A tryptophan in a loop of Streptomyces deoxyxylulose-5-phosphate synthase was the most distinctive residue of the site, meeting both CDR1 and CDR3 of the starting nanobody. All structures and binding effects described here were computed, not measured.

Target: MPPVRFHDPGLICHDFAGSVLVRCPRCDRIAHHERRAPAGPRVICRSCGLCRSPDSRSWPGLWLETRTRHGELWAYNLAHLDLIRRFVAADLRERDPWYEDGRKMTAVGRLPAWIKSAKNRAEVLRAIDRMRASVIAG

Starting nanobody: QVQLQESGGGLVQPGGSLRLSCAASGTSSLKYDAGWYRQAPGKERELVASIDGGRTTNYAESVEGRFTISRDNVKNTLYLQMNSLKPEDTAMYYCRDEFDDSWGQGTQVTVSS

Modelled complex:
Amino acid sequence: MPPVRFHDPGLICHDFAGSVLVRCPRCDRIAHHERRAPAGPRVICRSCGLCRSPDSRSWPGLWLETRTRHGELWAYNLAHLDLIRRFVAADLRERDPWYEDGRKMTAVGRLPAWIKSAKNRAEVLRAIDRMRASVIAG
Amino acid sequence: QVQLQESGGGLVQPGGSLRLSCAASGTSSLKYDAGWYRQAPGKERELVASIDGGRTTNYAESVEGRFTISRDNVKNTLYLQMNSLKPEDTAMYYCRDEFDDSWGQGTQVTVSS
Repeated sequence: MPPVRFHDPGLICHDFAGSVLVRCPRCDRIAHHERRAPAGPRVICRSCGLCRSPDSRSWPGLWLETRTRHGELWAYNLAHLDLIRRFVAADLRERDPWYEDGRKMTAVGRLPAWIKSAKNRAEVLRAIDRMRASVIAG
Repeated sequence: QVQLQESGGGLVQPGGSLRLSCAASGTSSLKYDAGWYRQAPGKERELVASIDGGRTTNYAESVEGRFTISRDNVKNTLYLQMNSLKPEDTAMYYCRDEFDDSWGQGTQVTVSS
């Protein structure tokens, strides 16, 4: 079988911040924090009907967040989580030359060492897959 | 609109300590991805410390072991504890909310005998 390759597309975490999966502050089910909604940022929960501007005093927690014995694994949304999964699953992780000048810390480049470690690959992939399943089930 | 207000800067002798605070108001909370940057005269603005949505922290090599970033999610406040300060830490320090890409106006830290 040929090795699975990952080429870092150069995306940063902010590139995923437009639509964030969050825990609804009212009902604690899955909701969306939409930064670019037409009337300004909104937290929208289809389960309980919440639709309100985010407020610094009651800011929603991330839906995609899980604690492991090494630390917390998190993502803004499924696209972000899928990028992390592709990085973790790959046998070969390649970088463009612009990586070497240190100007940009990409979404995968900033991951803590325990997520990057091949020794933890199976554990991290299981955690990622549980997180993905929680969105589908919700 | 986002409002980030830094405080806690000042003049301190080498070896001293300062604690910087950054309070968020309005539509920002500093809850997801946030950091402290600094800019010394004639130099580029550089990342000093960051804390992300999973509470993973990162530090510039020049400050590791001396500075500690932390966050109070109830108060929507980001902190930078600066210990063992050196003259080369002299700079304007800025708070940034990486999630909404907003900056504070900065607080001056001067380390001088």

Residues are numbered sequentially along each chain, not by an antibody scheme. That tryptophan was the target's W59, while its W74 faced CDR2. Each step altered the parent, the best nanobody up to that point.

## G54→V

The G54→V mutant was predicted to bind far less avidly than the parent. This CDR2 glycine had only grazed the target's E72 and W74, and the variant could not be placed reliably. A branched side chain may have suited the loop poorly.

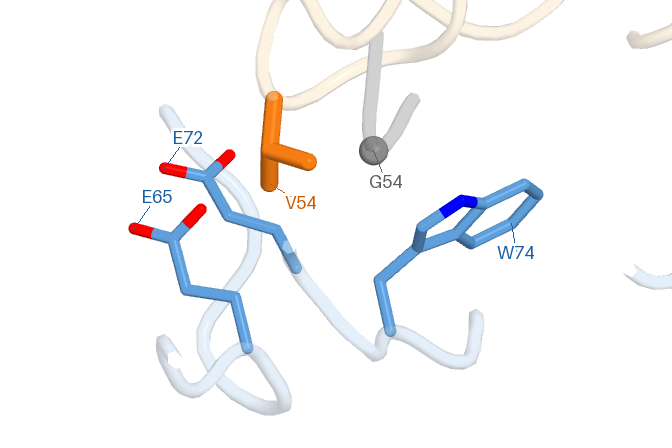
G54→V beside the target's E65, E72 and W74, with the old side chain gray, the new one orange and target residues blue. The close-ups each come from a single predicted structure, whose polar contacts are dashed; the text follows the consensus of the predictions, so the two can differ.

## N58→Y

One would expect the N58→Y variant to bind more tightly, and it became the parent. The CDR2 asparagine had brushed the target's R110, and the tyrosine made no persistent contact in this model, leaving the gain unexplained.

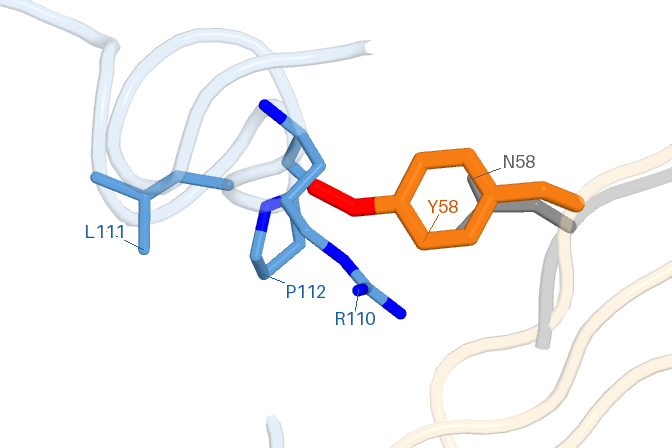
N58→Y near the target's R110, L111 and P112.

## K31→E and G53→P

The K31→E, G53→P variant was computed to bind far more avidly, and both substitutions were carried forward. In CDR1, glutamate still lay against the target's W59 but lacked the lysine's hydrogen bond to the S56 backbone. In CDR2, proline packed against the target's L62 and W74, where glycine had scarcely reached E72 and W74. The binder's G26 gained a hydrogen bond to target S56, while its S29 and N76 lost theirs to W59 and S56. Proline may have filled a hydrophobic gap and stiffened the loop, although neither substitution was tested alone.

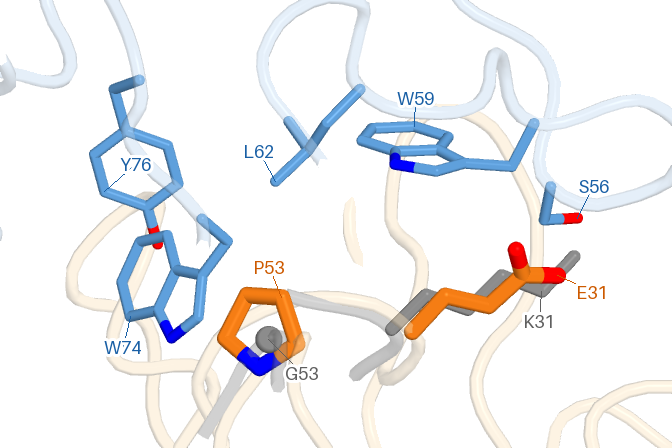
G53→P and K31→E with the target's S56, W59, L62, W74 and Y76.

## Y32→D and R55→M

The Y32→D, R55→M mutant was modelled as much less avid than the parent and gave no dependable pose. The CDR1 tyrosine had rested on the target's W59, L62 and Y76 and hydrogen-bonded to the P60 backbone, while the CDR2 arginine had formed a salt bridge with target E72. Either putting a charge on a hydrophobic patch or removing the ion pair could have been responsible.

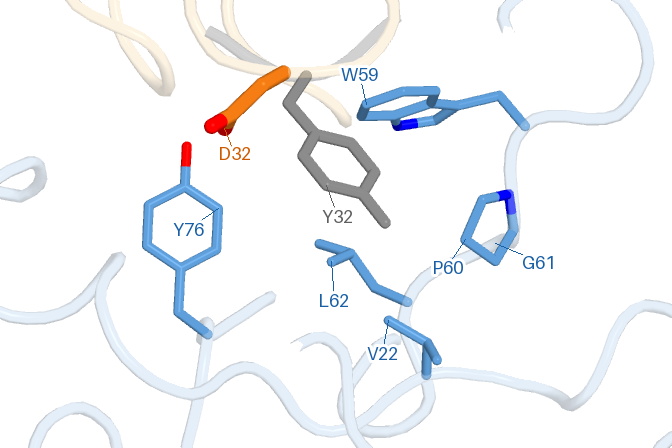
Y32→D, laid onto the parent's pose, among the target's V22, W59, P60, G61, L62 and Y76.

## G54→R

One would expect G54→R to weaken binding greatly. Unlike glycine, arginine packed against the target's E65, E72 and W74 and formed salt bridges with both glutamates. However, it approached the like-charged target R67, and the binder's G26 and E98 lost hydrogen bonds to target S56 and H14. Accommodating the side chain apparently cost more than the new contacts returned.

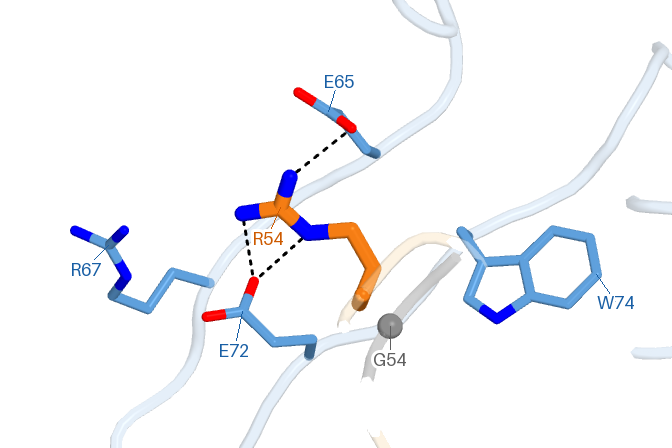
G54→R among the target's E65, R67, E72 and W74.

## G54→T

The G54→T variant was predicted to bind less avidly than the parent. Threonine also reached the target's E65, E72 and W74, and the hydrogen bond from binder E98 to target H14 again disappeared. Since nonpolar, charged and polar replacements all lost ground, the loop probably needed glycine's small size or backbone freedom.

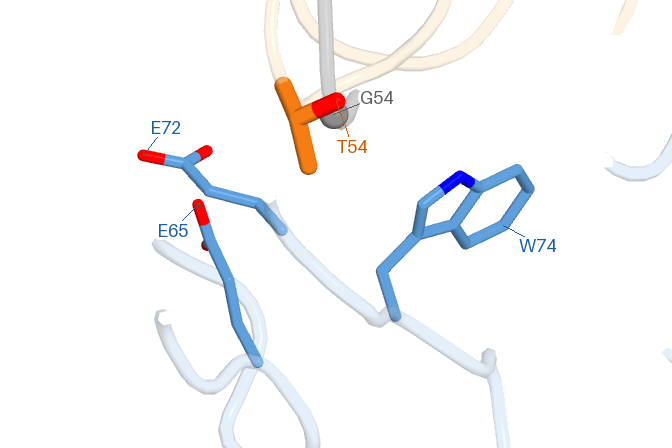
G54→T beside the target's E65, E72 and W74.

## S50→Y and F99→P

The S50→Y, F99→P mutant was computed to bind far less avidly. The CDR2 tyrosine reached the target's M105 and R110, which serine had not. In CDR3, proline retained contact with the target's H14, A17 and R35 but gave up the phenylalanine's packing on V20, H33, W59 and Y76. Losing that broad aromatic surface plausibly outweighed the additions, though the substitutions were not separated.

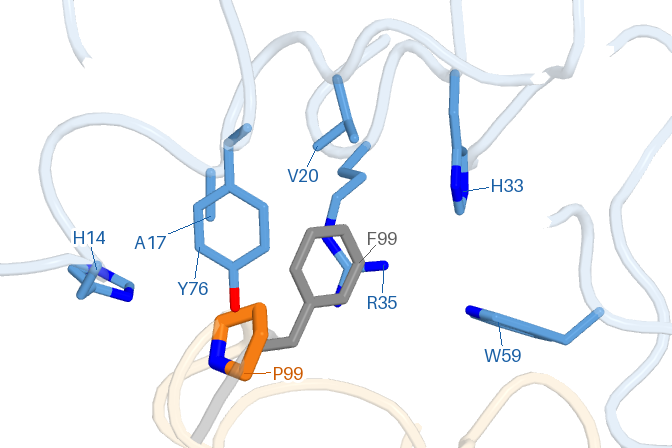
F99→P with the target's H14, A17, V20, H33, R35, W59 and Y76.

## S29→W and Y32→V

One would expect the S29→W, Y32→V variant to bind much more weakly. Tryptophan extended the serine's CDR1 contact with the target's W59 to P60. Valine touched only target Y76, abandoning W59, L62 and the hydrogen bond to P60, and binder E98 lost its bond to target H14. Hydrophobicity without tyrosine's reach seemed insufficient, although the tryptophan may also have contributed.

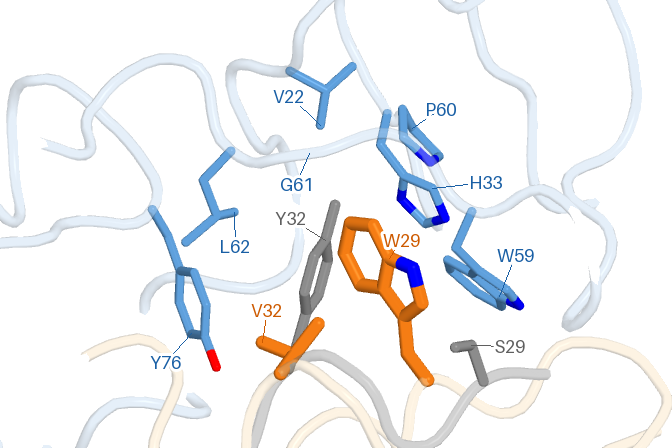
Y32→V and S29→W with the target's V22, H33, W59, P60, G61, L62 and Y76.

## R55→I and T56→V

The R55→I, T56→V variant was expected to bind less avidly than the parent. Valine packed on the target's P112, which threonine had only skimmed, but isoleucine found no lasting partner. The salt bridge to target E72 may therefore have been worth more than the added packing and the relief from nearby target R67.

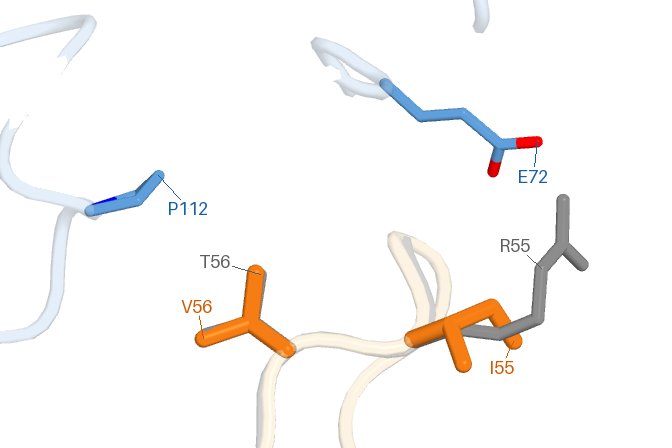
R55→I and T56→V near the target's E72 and P112.

## D101→N

The D101→N mutant was predicted to bind about as well as the parent, which was retained. The CDR3 aspartate had hardly met the target's H14, whereas asparagine packed against it and formed a hydrogen bond. At the rim, such a bond may merely replace one to water.

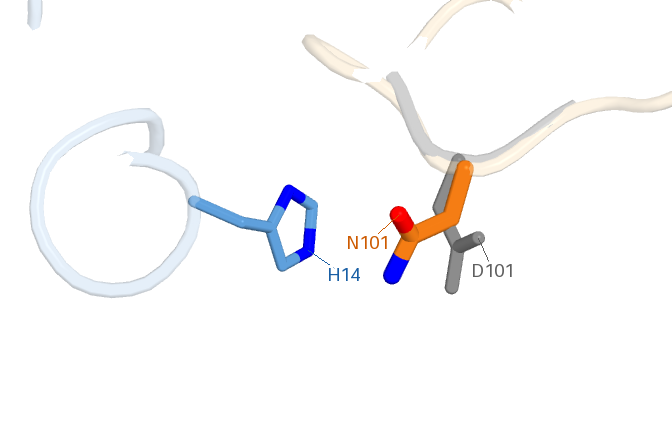
D101→N beside the target's H14.

## D52→L and P53→Y

One would expect the D52→L, P53→Y variant to bind far more weakly. The nanobody adopted a different pose. Leucine touched the target's C13, W74 and R110 but could not reproduce the aspartate's hydrogen bond to W74. Tyrosine left W74 for the target surface around V20, H33, W59 and Y76, which binder F99 had occupied in the parent. This suggested that the altered CDR2 no longer fitted its original place.

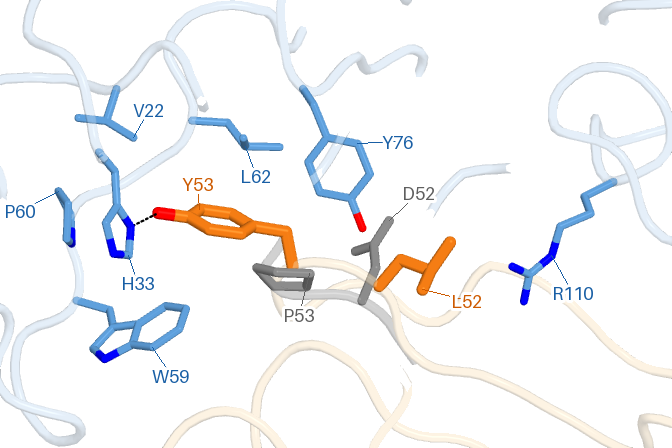
P53→Y and D52→L, with the parent laid onto the new pose, near the target's V22, H33, W59, P60, L62, Y76 and R110.

## P53→F

The P53→F variant was predicted to bind much less avidly. Phenylalanine kept the proline's partners, target L62 and W74, and added E65, but the binder's D52 and G26 lost hydrogen bonds to target W74 and S56. As with tyrosine, the ring was probably too bulky, and it lacked proline's backbone constraint.

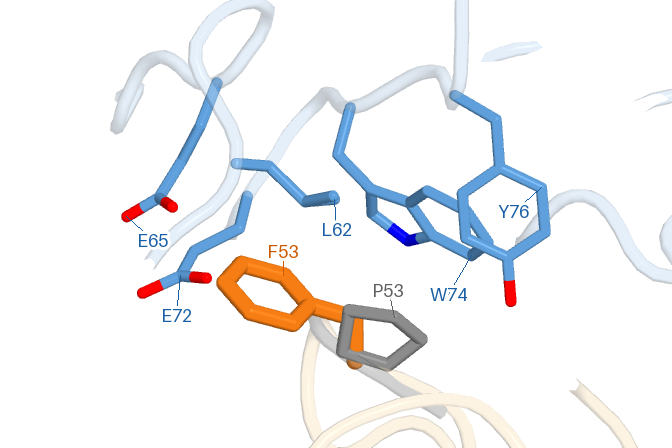
P53→F among the target's L62, E65, E72, W74 and Y76.

## S28→N

The S28→N mutant was modelled as about equal in avidity to the parent and was not adopted. Both side chains only grazed the target's S56 and W59, consistent with a peripheral position in CDR1.

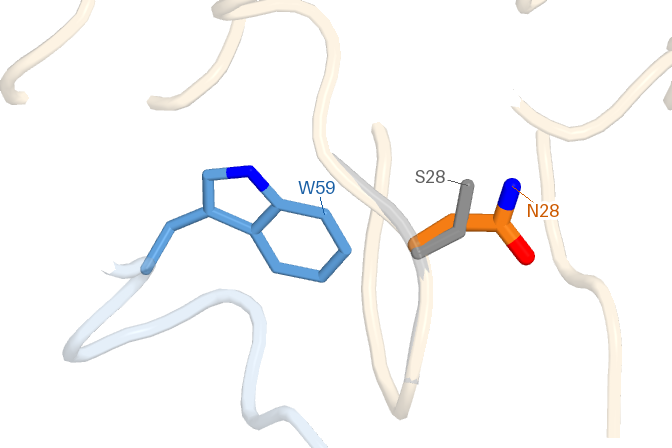
S28→N near the target's W59.

## S50→W and D52→N

One would expect the S50→W, D52→N variant to bind far more weakly. Tryptophan added packing on the target's R110, while asparagine stayed against W74 without the aspartate's hydrogen bond. A carboxylate is the stronger acceptor for an indole NH, but bulk at position 50, shared with the S50→Y variant, was an equally possible cause.

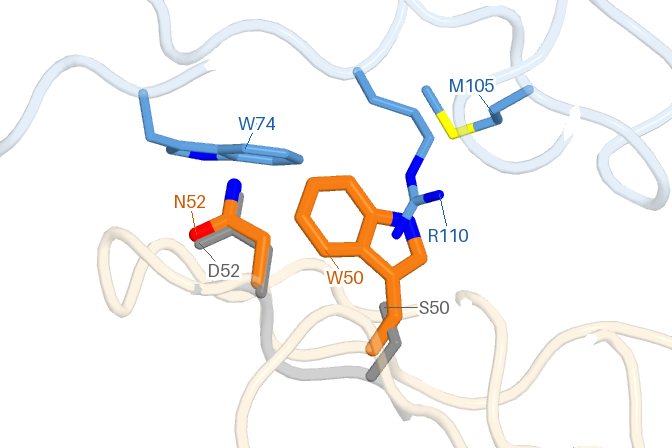
D52→N and S50→W with the target's W74, M105 and R110.

## S28→N and D52→R

The S28→N, D52→R variant was computed to bind far less avidly, and no reliable pose emerged. Because S28→N alone had made little difference, arginine was the probable cause. It replaced the acceptor for the target's W74 with a long cation, unsuited to the neighbourhood of target R110.

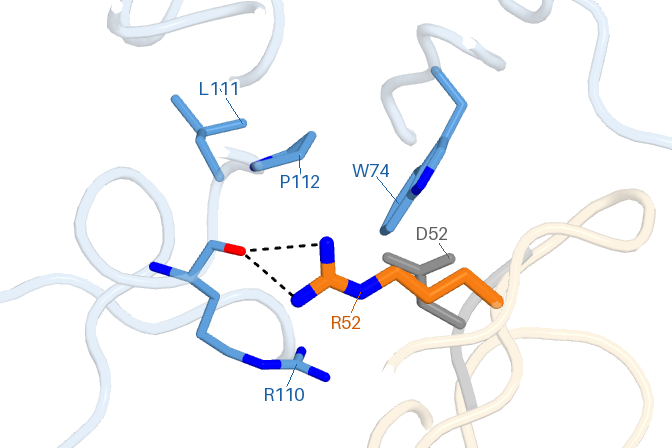
D52→R near the target's W74, R110, L111 and P112.

## Y32→K and Y58→R

The Y32→K, Y58→R mutant was predicted to bind much less avidly. Lysine preserved contact with the target's W59 and P60 but not L62 or Y76. In this parent, binder Y58 packed on the target's M105 and R110 and hydrogen-bonded to the R110 backbone. Arginine added a backbone bond to target L111, but left M105 and approached the positive K116. The binder's G26 and E31 also detached from target S56 and W59. Either lost ring could have mattered.

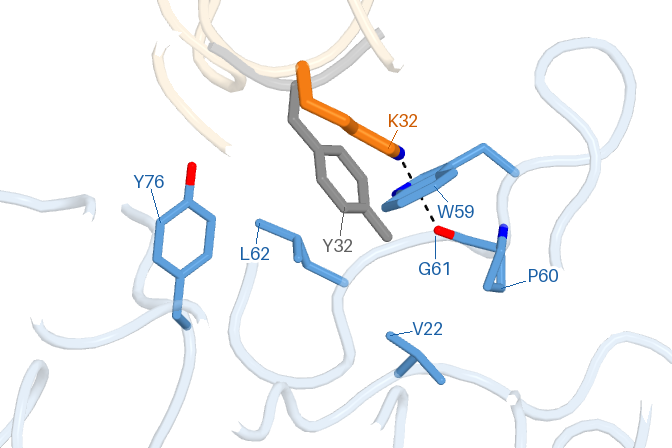
Y32→K among the target's V22, W59, P60, G61, L62 and Y76.

## What the predictions favored

The best design combined N58→Y, K31→E and G53→P, and was predicted to bind far more tightly than the starting nanobody, with a confidently modelled interface.

Final nanobody: QVQLQESGGGLVQPGGSLRLSCAASGTSSLEYDAGWYRQAPGKERELVASIDPGRTTYYAESVEGRFTISRDNVKNTLYLQMNSLKPEDTAMYYCRDEFDDSWGQGTQVTVSS

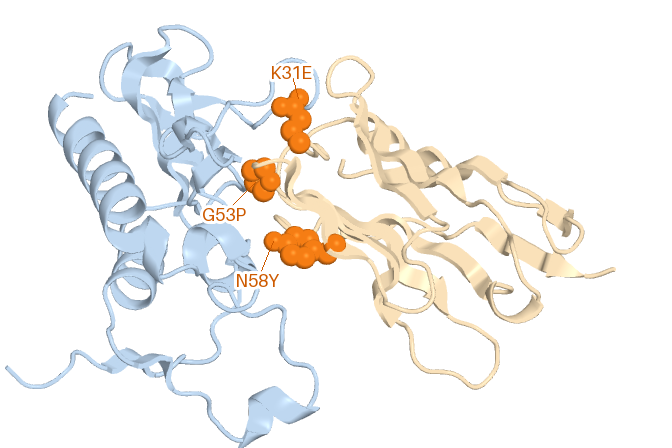
The final complex, with the target pale blue, the binder pale orange and side chains that differ from the start as orange spheres.

The predictions favored aromatic binder residues at 32 and 99 over the target's W59 and Y76, and tyrosine at 58 beside its M105 and R110. Facing the target's W74, they favored aspartate at 52 as an acceptor, compact proline at 53 and glycine at 54. Salt bridges from binder D33 to target R110 and binder R55 to target E72 accompanied these, as did E31 against target W59 and backbone bonds from G26 and CDR3 to target S56 and H14.

The models disfavored side chains at 54, aromatic rings at 53 and reversed charge at 52. On the evidence of paired substitutions only, they also argued against bulk at 50 and against replacing Y32, R55 or F99. Added contacts brought no predicted benefit when established ones were lost in exchange.